Researcher: The target is apoptosis-associated speck-like protein containing a CARD, isoform X1, from Atheriniformes, possibly just one domain of it.

Target sequence: MPPKSIRKCLDGILGSLSKENFDKFVHELVQRQQEPRVLRNRVEGKRYWQVVEVMIQTFTENTAVDVAMELLEEIDLSCEAEELGKSARSCGYKPPSGPSDAGAAGPPPAAAGGPPPERHFVDTHRTALIQDLSLVDPILDVLRGEGVINPEMYNNIRAERTPQNKMRKLFEYLDAMGEEGKDVFLSALKDQQPFLYNKLCSSAQVSK

Starting minibinder: SSIKLKDLTVGQVMRAVRRYVKNGDPIFKELLEEDDDLEELESLIKYLIQYAKDDDEPKIVKLLEKYLERVIKRRAAAQ

Structure prediction before any mutation:
Amino acid sequence: MPPKSIRKCLDGILGSLSKENFDKFVHELVQRQQEPRVLRNRVEGKRYWQVVEVMIQTFTENTAVDVAMELLEEIDLSCEAEELGKSARSCGYKPPSGPSDAGAAGPPPAAAGGPPPERHFVDTHRTALIQDLSLVDPILDVLRGEGVINPEMYNNIRAERTPQNKMRKLFEYLDAMGEEGKDVFLSALKDQQPFLYNKLCSSAQVSK
Amino acid sequence: SSIKLKDLTVGQVMRAVRRYVKNGDPIFKELLEEDDDLEELESLIKYLIQYAKDDDEPKIVKLLEKYLERVIKRRAAAQ
């Protein structure tokens, strides 16, 4: 299930950044010369969710997404920028591309059955994750520590003989618990396997 | 290893809150009581309240408002 608000979209992305990348993000935010500007003293030394609030207060929700995506691109985090844009559109975010969005005034997306949401990263890359993610157990440790999987699930997954079967079993559990479990998995993947994460993002980008 | 509230994402903290409400899992309460940065804690709880309102979770909103009041009192008393 996608985040229910632009605030959640923003804190999900900023909270997923390494300390280094978050510091780069804040630096670029303060250095941004386009009005309205964010003064250093409002964001320096602040936690990421405090920075989200400063951005929403300064730019309003829709523009805060635009600025965040711009800054993510500037620090070479294009995959995160695309992910933010996708999730924010589910929350009513309107990109600033102007007349090319003339069709955006079409039928309301709140019709029964809802609009076709973008698939979760885990679902888009399910086969590649099964094939390429070999170090499953460290991610399982994170999921257990986060309470996404209980000790019984943890043991069942670890008992599988191959990383591929571990991933298949894990996805069976994640599919049963909704999108929040997949969000935690994605966060752990970004943290522990950044090269694989970036590789999968590049594979999706090649088709554009 | 000792995990602190400052080491968790908003989503992680909210999951701990939900486990506390649903199952009585003490992790959220313990982390909150051990945190001595009361200014940041007040700010975090205010943020979490908005997060829970976005999810339409009134039991969690009520719980967090209770803890917010306690943190505000602790902060005022700690001058």

How does the binder sit?

Modeller: Its helix 3 lies against target R7, K8, D11 and W49. Helix 1 reaches target Y48, W49, E146 and E180, and the preceding loop meets target R47. These structures and all changes in binding are computed, not measured.

Researcher: What happens with S to I at binder position 43?

Modeller: S43, in helix 3, rests on target W49 and hydrogen-bonds to Q50. The mutant shows a large predicted loss, with no reliable placement on the target. Isoleucine cannot make that hydrogen bond, and its branching near the backbone may crowd W49.

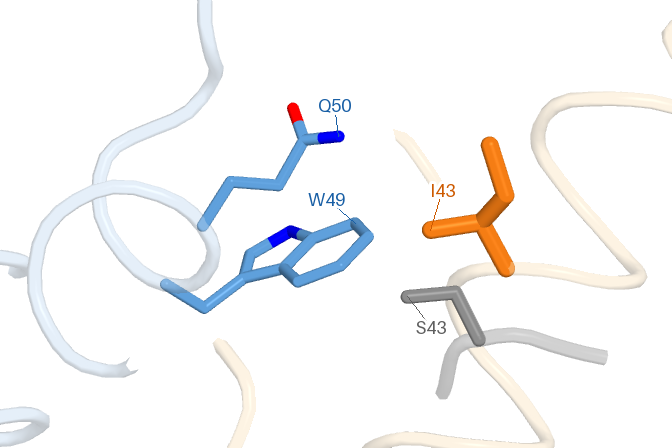
S to I at position 43 beside target W49 and Q50, with the old side chain gray, the new one orange and target residues blue. Here and below, any dashes link polar atoms that lie close in one sampled model; a bond that most other predictions lack is treated as absent in the text.

Researcher: And Y to M at position 47?

Modeller: Binder Y47, in helix 3, touches target R7, D11, W49 and E53, hydrogen-bonding to D11. The modelled interface deteriorates sharply, leaving the binding mode uncertain. Methionine probably cannot replace the broad ring and its hydroxyl.

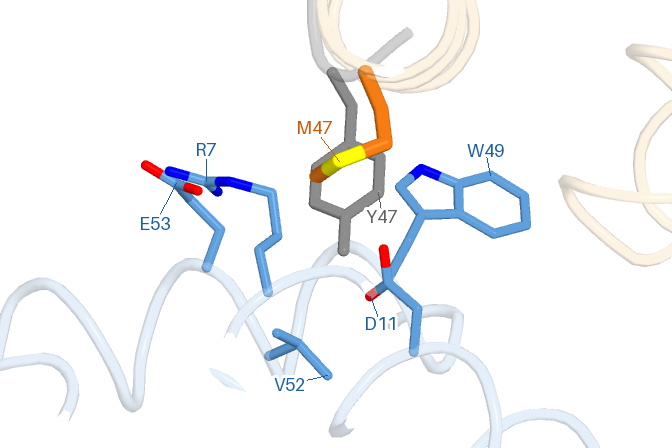
Y to M at position 47, with target R7, D11, W49, V52 and E53.

Researcher: What about E to Q at position 40?

Modeller: E40, also in helix 3, lies against target R47 and W49 and forms a salt bridge with R47. The prediction hardly moves. Glutamine hydrogen-bonds to target Q50 instead, which may offset the lost contacts. E40 stays.

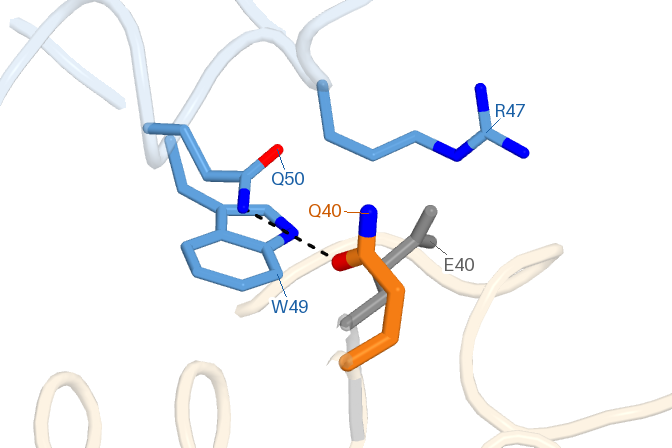
E to Q at position 40, with target R47, W49 and Q50.

Researcher: K to F at position 6?

Modeller: This loop lysine has a backbone hydrogen bond to target R47. The mutant comes out about level in the prediction and is not kept. Phenylalanine leans on R47, apparently trading one modest contact for another.

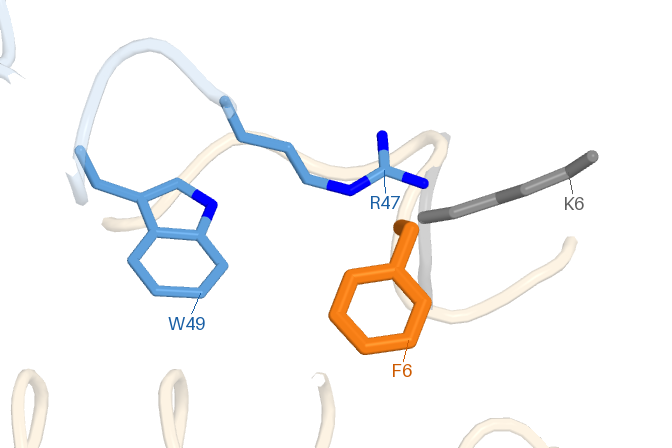
K to F at position 6 near target R47 and W49, with the old binder laid onto the new pose.

Researcher: How does R to K at position 18 fare?

Modeller: R18, in helix 1, forms a salt bridge with target E180 but sits near the positive target K8. Predicted binding is essentially unchanged, so arginine remains. Lysine makes no lasting target contact; losing an attraction and a repulsion together may cancel out.

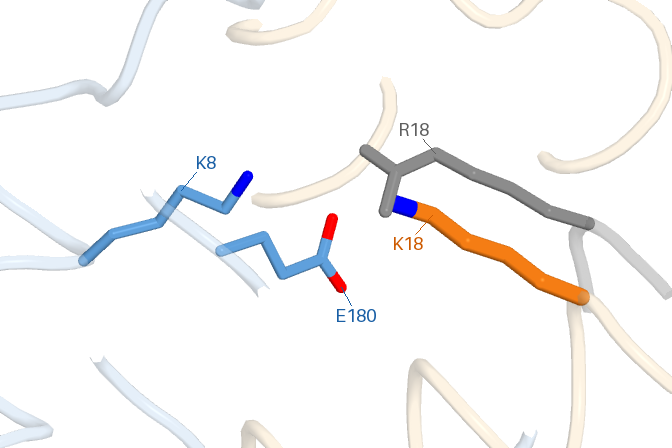
R to K at position 18, with target K8 and E180.

Researcher: And D to E at position 35?

Modeller: D35 sits in a binder loop without persistent target contact. The mutant comes out ahead in the prediction and becomes the working design. Glutamate makes no stable contact either, although binder Y51 now also touches target D11. Any effect seems indirect, and the contacts at position 35 do not explain it.

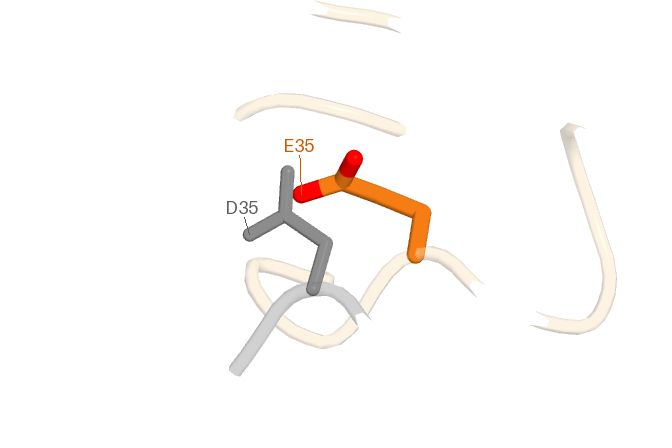
D to E at position 35, with no target residue close enough to draw.

Researcher: On that background, what does Y to M at position 47 do?

Modeller: The tyrosine still meets target R7, D11, W49 and E53, with its hydrogen bond to D11. Again there is a large predicted loss and no dependable pose. E35 apparently does not relieve the need for tyrosine.

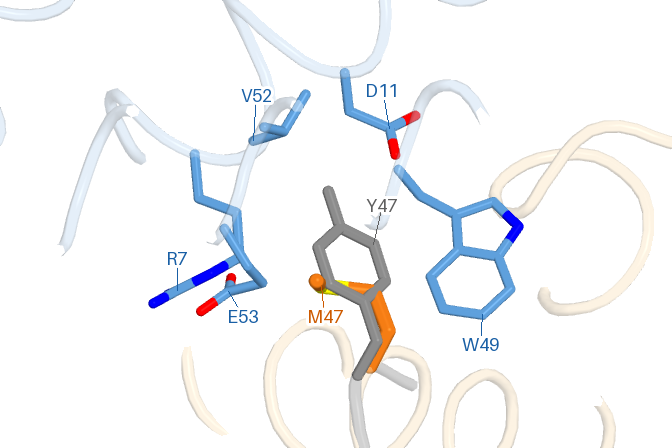
Y to M at position 47, overlaid on the earlier design's pose, with target R7, D11, W49, V52 and E53.

Researcher: D to P at position 54?

Modeller: D54, in helix 3, touches and hydrogen-bonds to target S5 and forms a salt bridge with R7. The mutant falls far behind in the prediction and cannot be placed with confidence. Proline removes the carboxylate and may also distort the helix; either could be responsible.

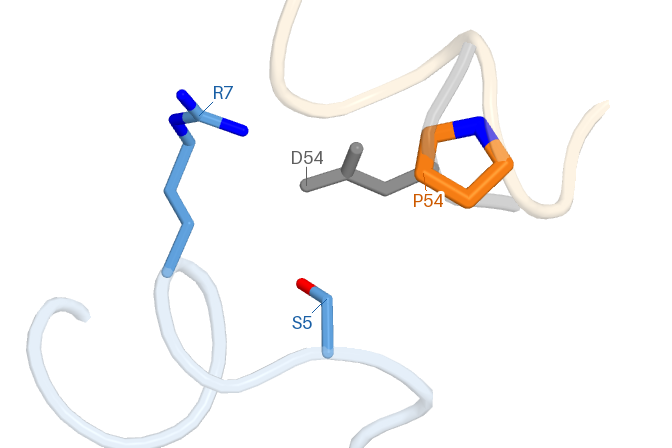
D to P at position 54, overlaid on the earlier design's pose, with target S5 and R7.

Researcher: What about L to A at position 44?

Modeller: L44, in helix 3, presses against target W49. The modelled interface deteriorates severely, and no convincing pose emerges. Alanine is probably too short to cover the tryptophan ring.

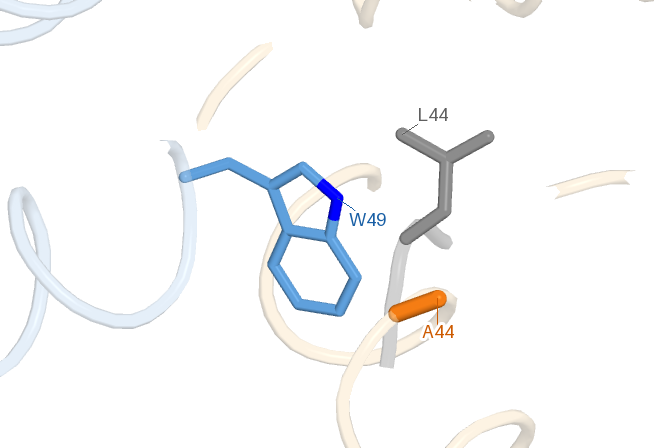
L to A at position 44, with target W49.

Researcher: And Y to L at position 47?

Modeller: This replaces the ring among target R7, D11, W49 and E53, along with the hydroxyl bonded to D11. The predicted loss is large, with the binder's placement unresolved. As with methionine, hydrophobic character alone seems insufficient in this partly charged site.

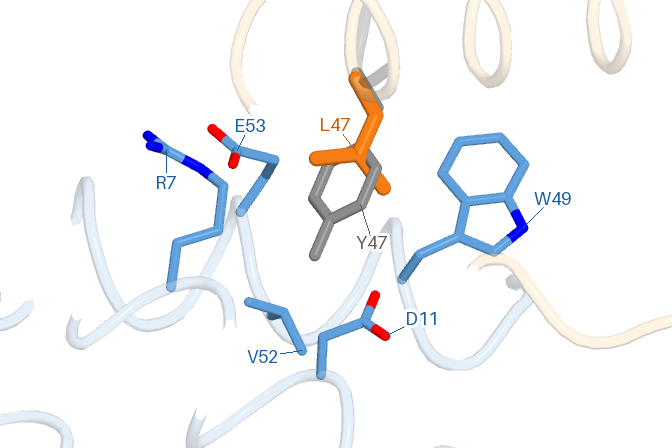
Y to L at position 47, overlaid on the earlier design's pose, with target R7, D11, W49, V52 and E53.

Researcher: L to V at position 44?

Modeller: The working design still has leucine against target W49, and valine comes out far behind it in the prediction. No trustworthy pose results. Valine is hydrophobic, but its shorter reach and weaker preference for helices may both count against it.

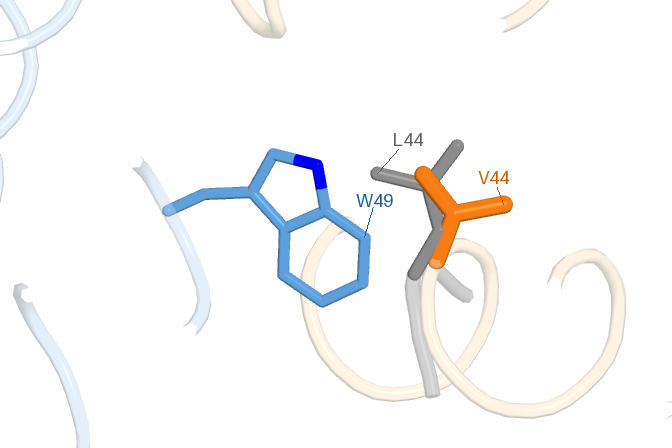
L to V at position 44, with target W49.

Researcher: What about L to H at position 44?

Modeller: The same contact with target W49 is at stake. The modelled interface deteriorates greatly, without a settled arrangement. Histidine has bulk but is polar and flat, so the mutations here together suggest a need for both leucine's shape and its nonpolar surface.

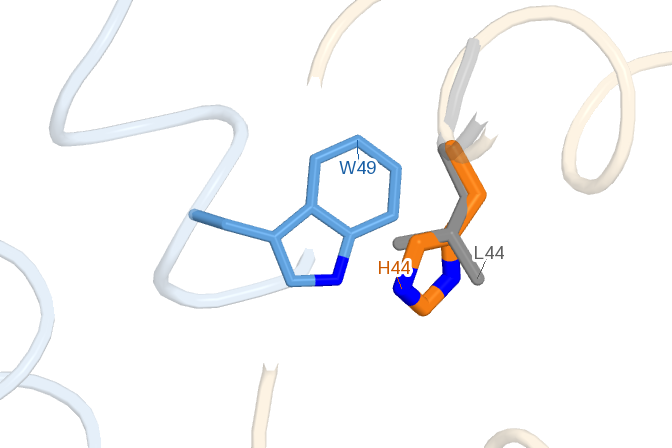
L to H at position 44, with target W49.

Researcher: G to P at position 11?

Modeller: G11, early in helix 1, only grazes target D11. This is a predicted gain, and P11 joins E35 in the working design. Proline brushes target D11 and Y48, while binder T9 now rests on Y48. Proline is often tolerated in a helix's first turn, and its rigidity may steady the neighbouring loop.

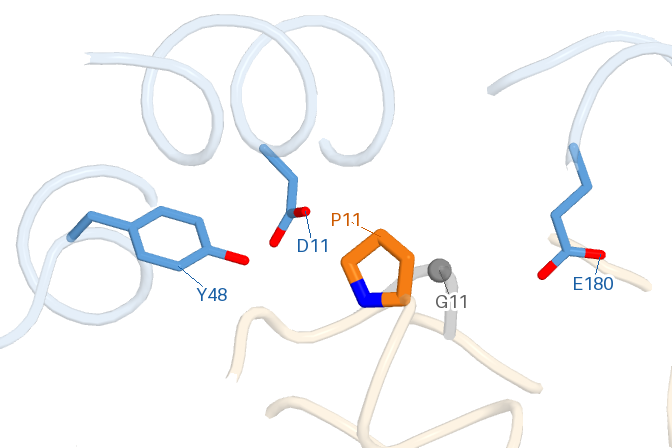
G to P at position 11, with target D11, Y48 and E180.

Researcher: How about S to E at position 43?

Modeller: In the working design, S43 touches target W49 but no longer hydrogen-bonds to Q50. The modelled interface improves, and E43 is carried forward. Glutamate keeps the W49 contact and restores the bond to Q50. Unlike isoleucine, tried on the starting design, it has a flexible stem and a polar tip, which probably let it serve both partners.

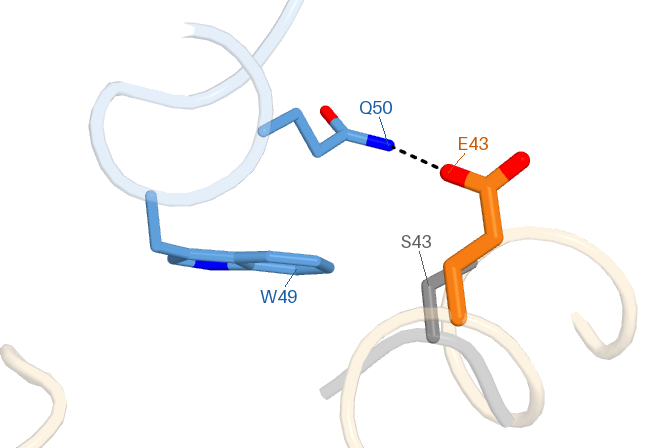
S to E at position 43, with target W49 and Q50.

Researcher: And D to F at position 55?

Modeller: D55, in helix 3, lies against target K8 and forms a salt bridge with it. The mutant comes out far behind in the prediction. Phenylalanine touches target P2, P3 and K8, but that added packing apparently cannot make up for the charge pair.

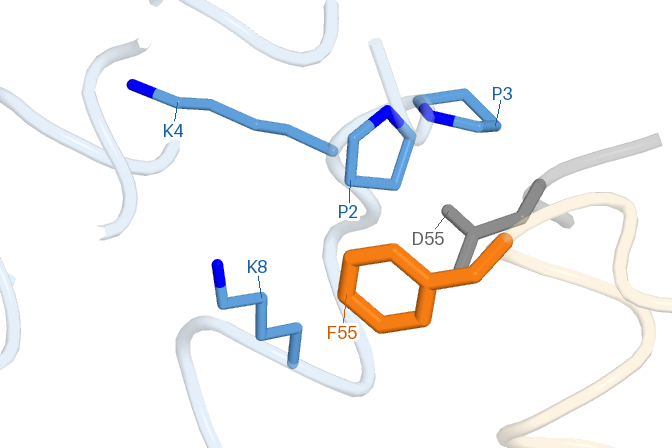
D to F at position 55, with target P2, P3, K4 and K8.

Researcher: E to V at position 42?

Modeller: E42 is in helix 3 but has no regular contact with the target. The prediction is much the same, and the mutation is not kept. Valine does not engage the target either, which likely explains the result.

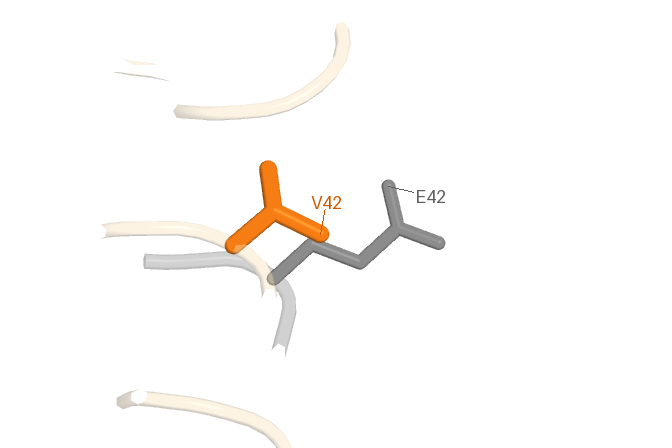
E to V at position 42, with no target residue close enough to draw.

Researcher: Which design is best overall?

Modeller: The one combining G to P at position 11, D to E at position 35 and S to E at position 43. It comes out far ahead of the start in the prediction, with a confidently modelled interface.

Final sequence: SSIKLKDLTVPQVMRAVRRYVKNGDPIFKELLEEEDDLEELEELIKYLIQYAKDDDEPKIVKLLEKYLERVIKRRAAAQ

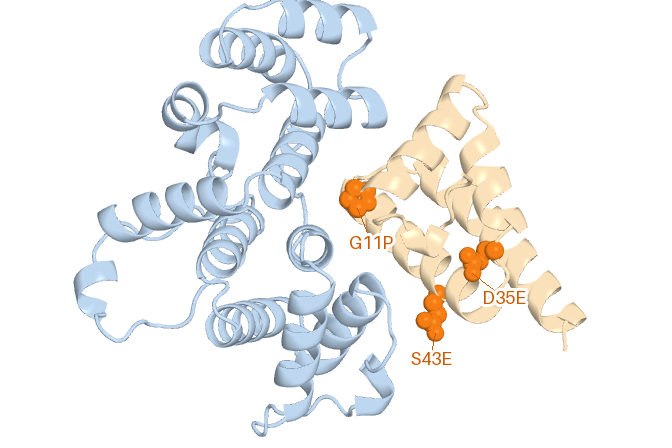
The final complex, with the target pale blue, the binder pale orange and side chains that differ from the start as orange spheres.

Researcher: What does this target want from a binder?

Modeller: The predictions favor an interface carried by binder helix 3. Around target W49, they favor leucine at position 44 and a flexible polar residue, glutamate, at 43 to reach target Q50. Tyrosine at 47 supplies a broad ring and a hydrogen bond to target D11, while aspartates at 54 and 55 pair with target R7 and K8. Outside that helix, proline at 11 and glutamate at 35 are favored, probably for indirect reasons. Binder positions 6, 18, 40 and 42 tolerate the mutations tried.

The predictions argue against isoleucine at 43, smaller or polar residues at 44, nonaromatic hydrophobes at 47, proline at 54, and giving up the charge at 55 for hydrophobic bulk.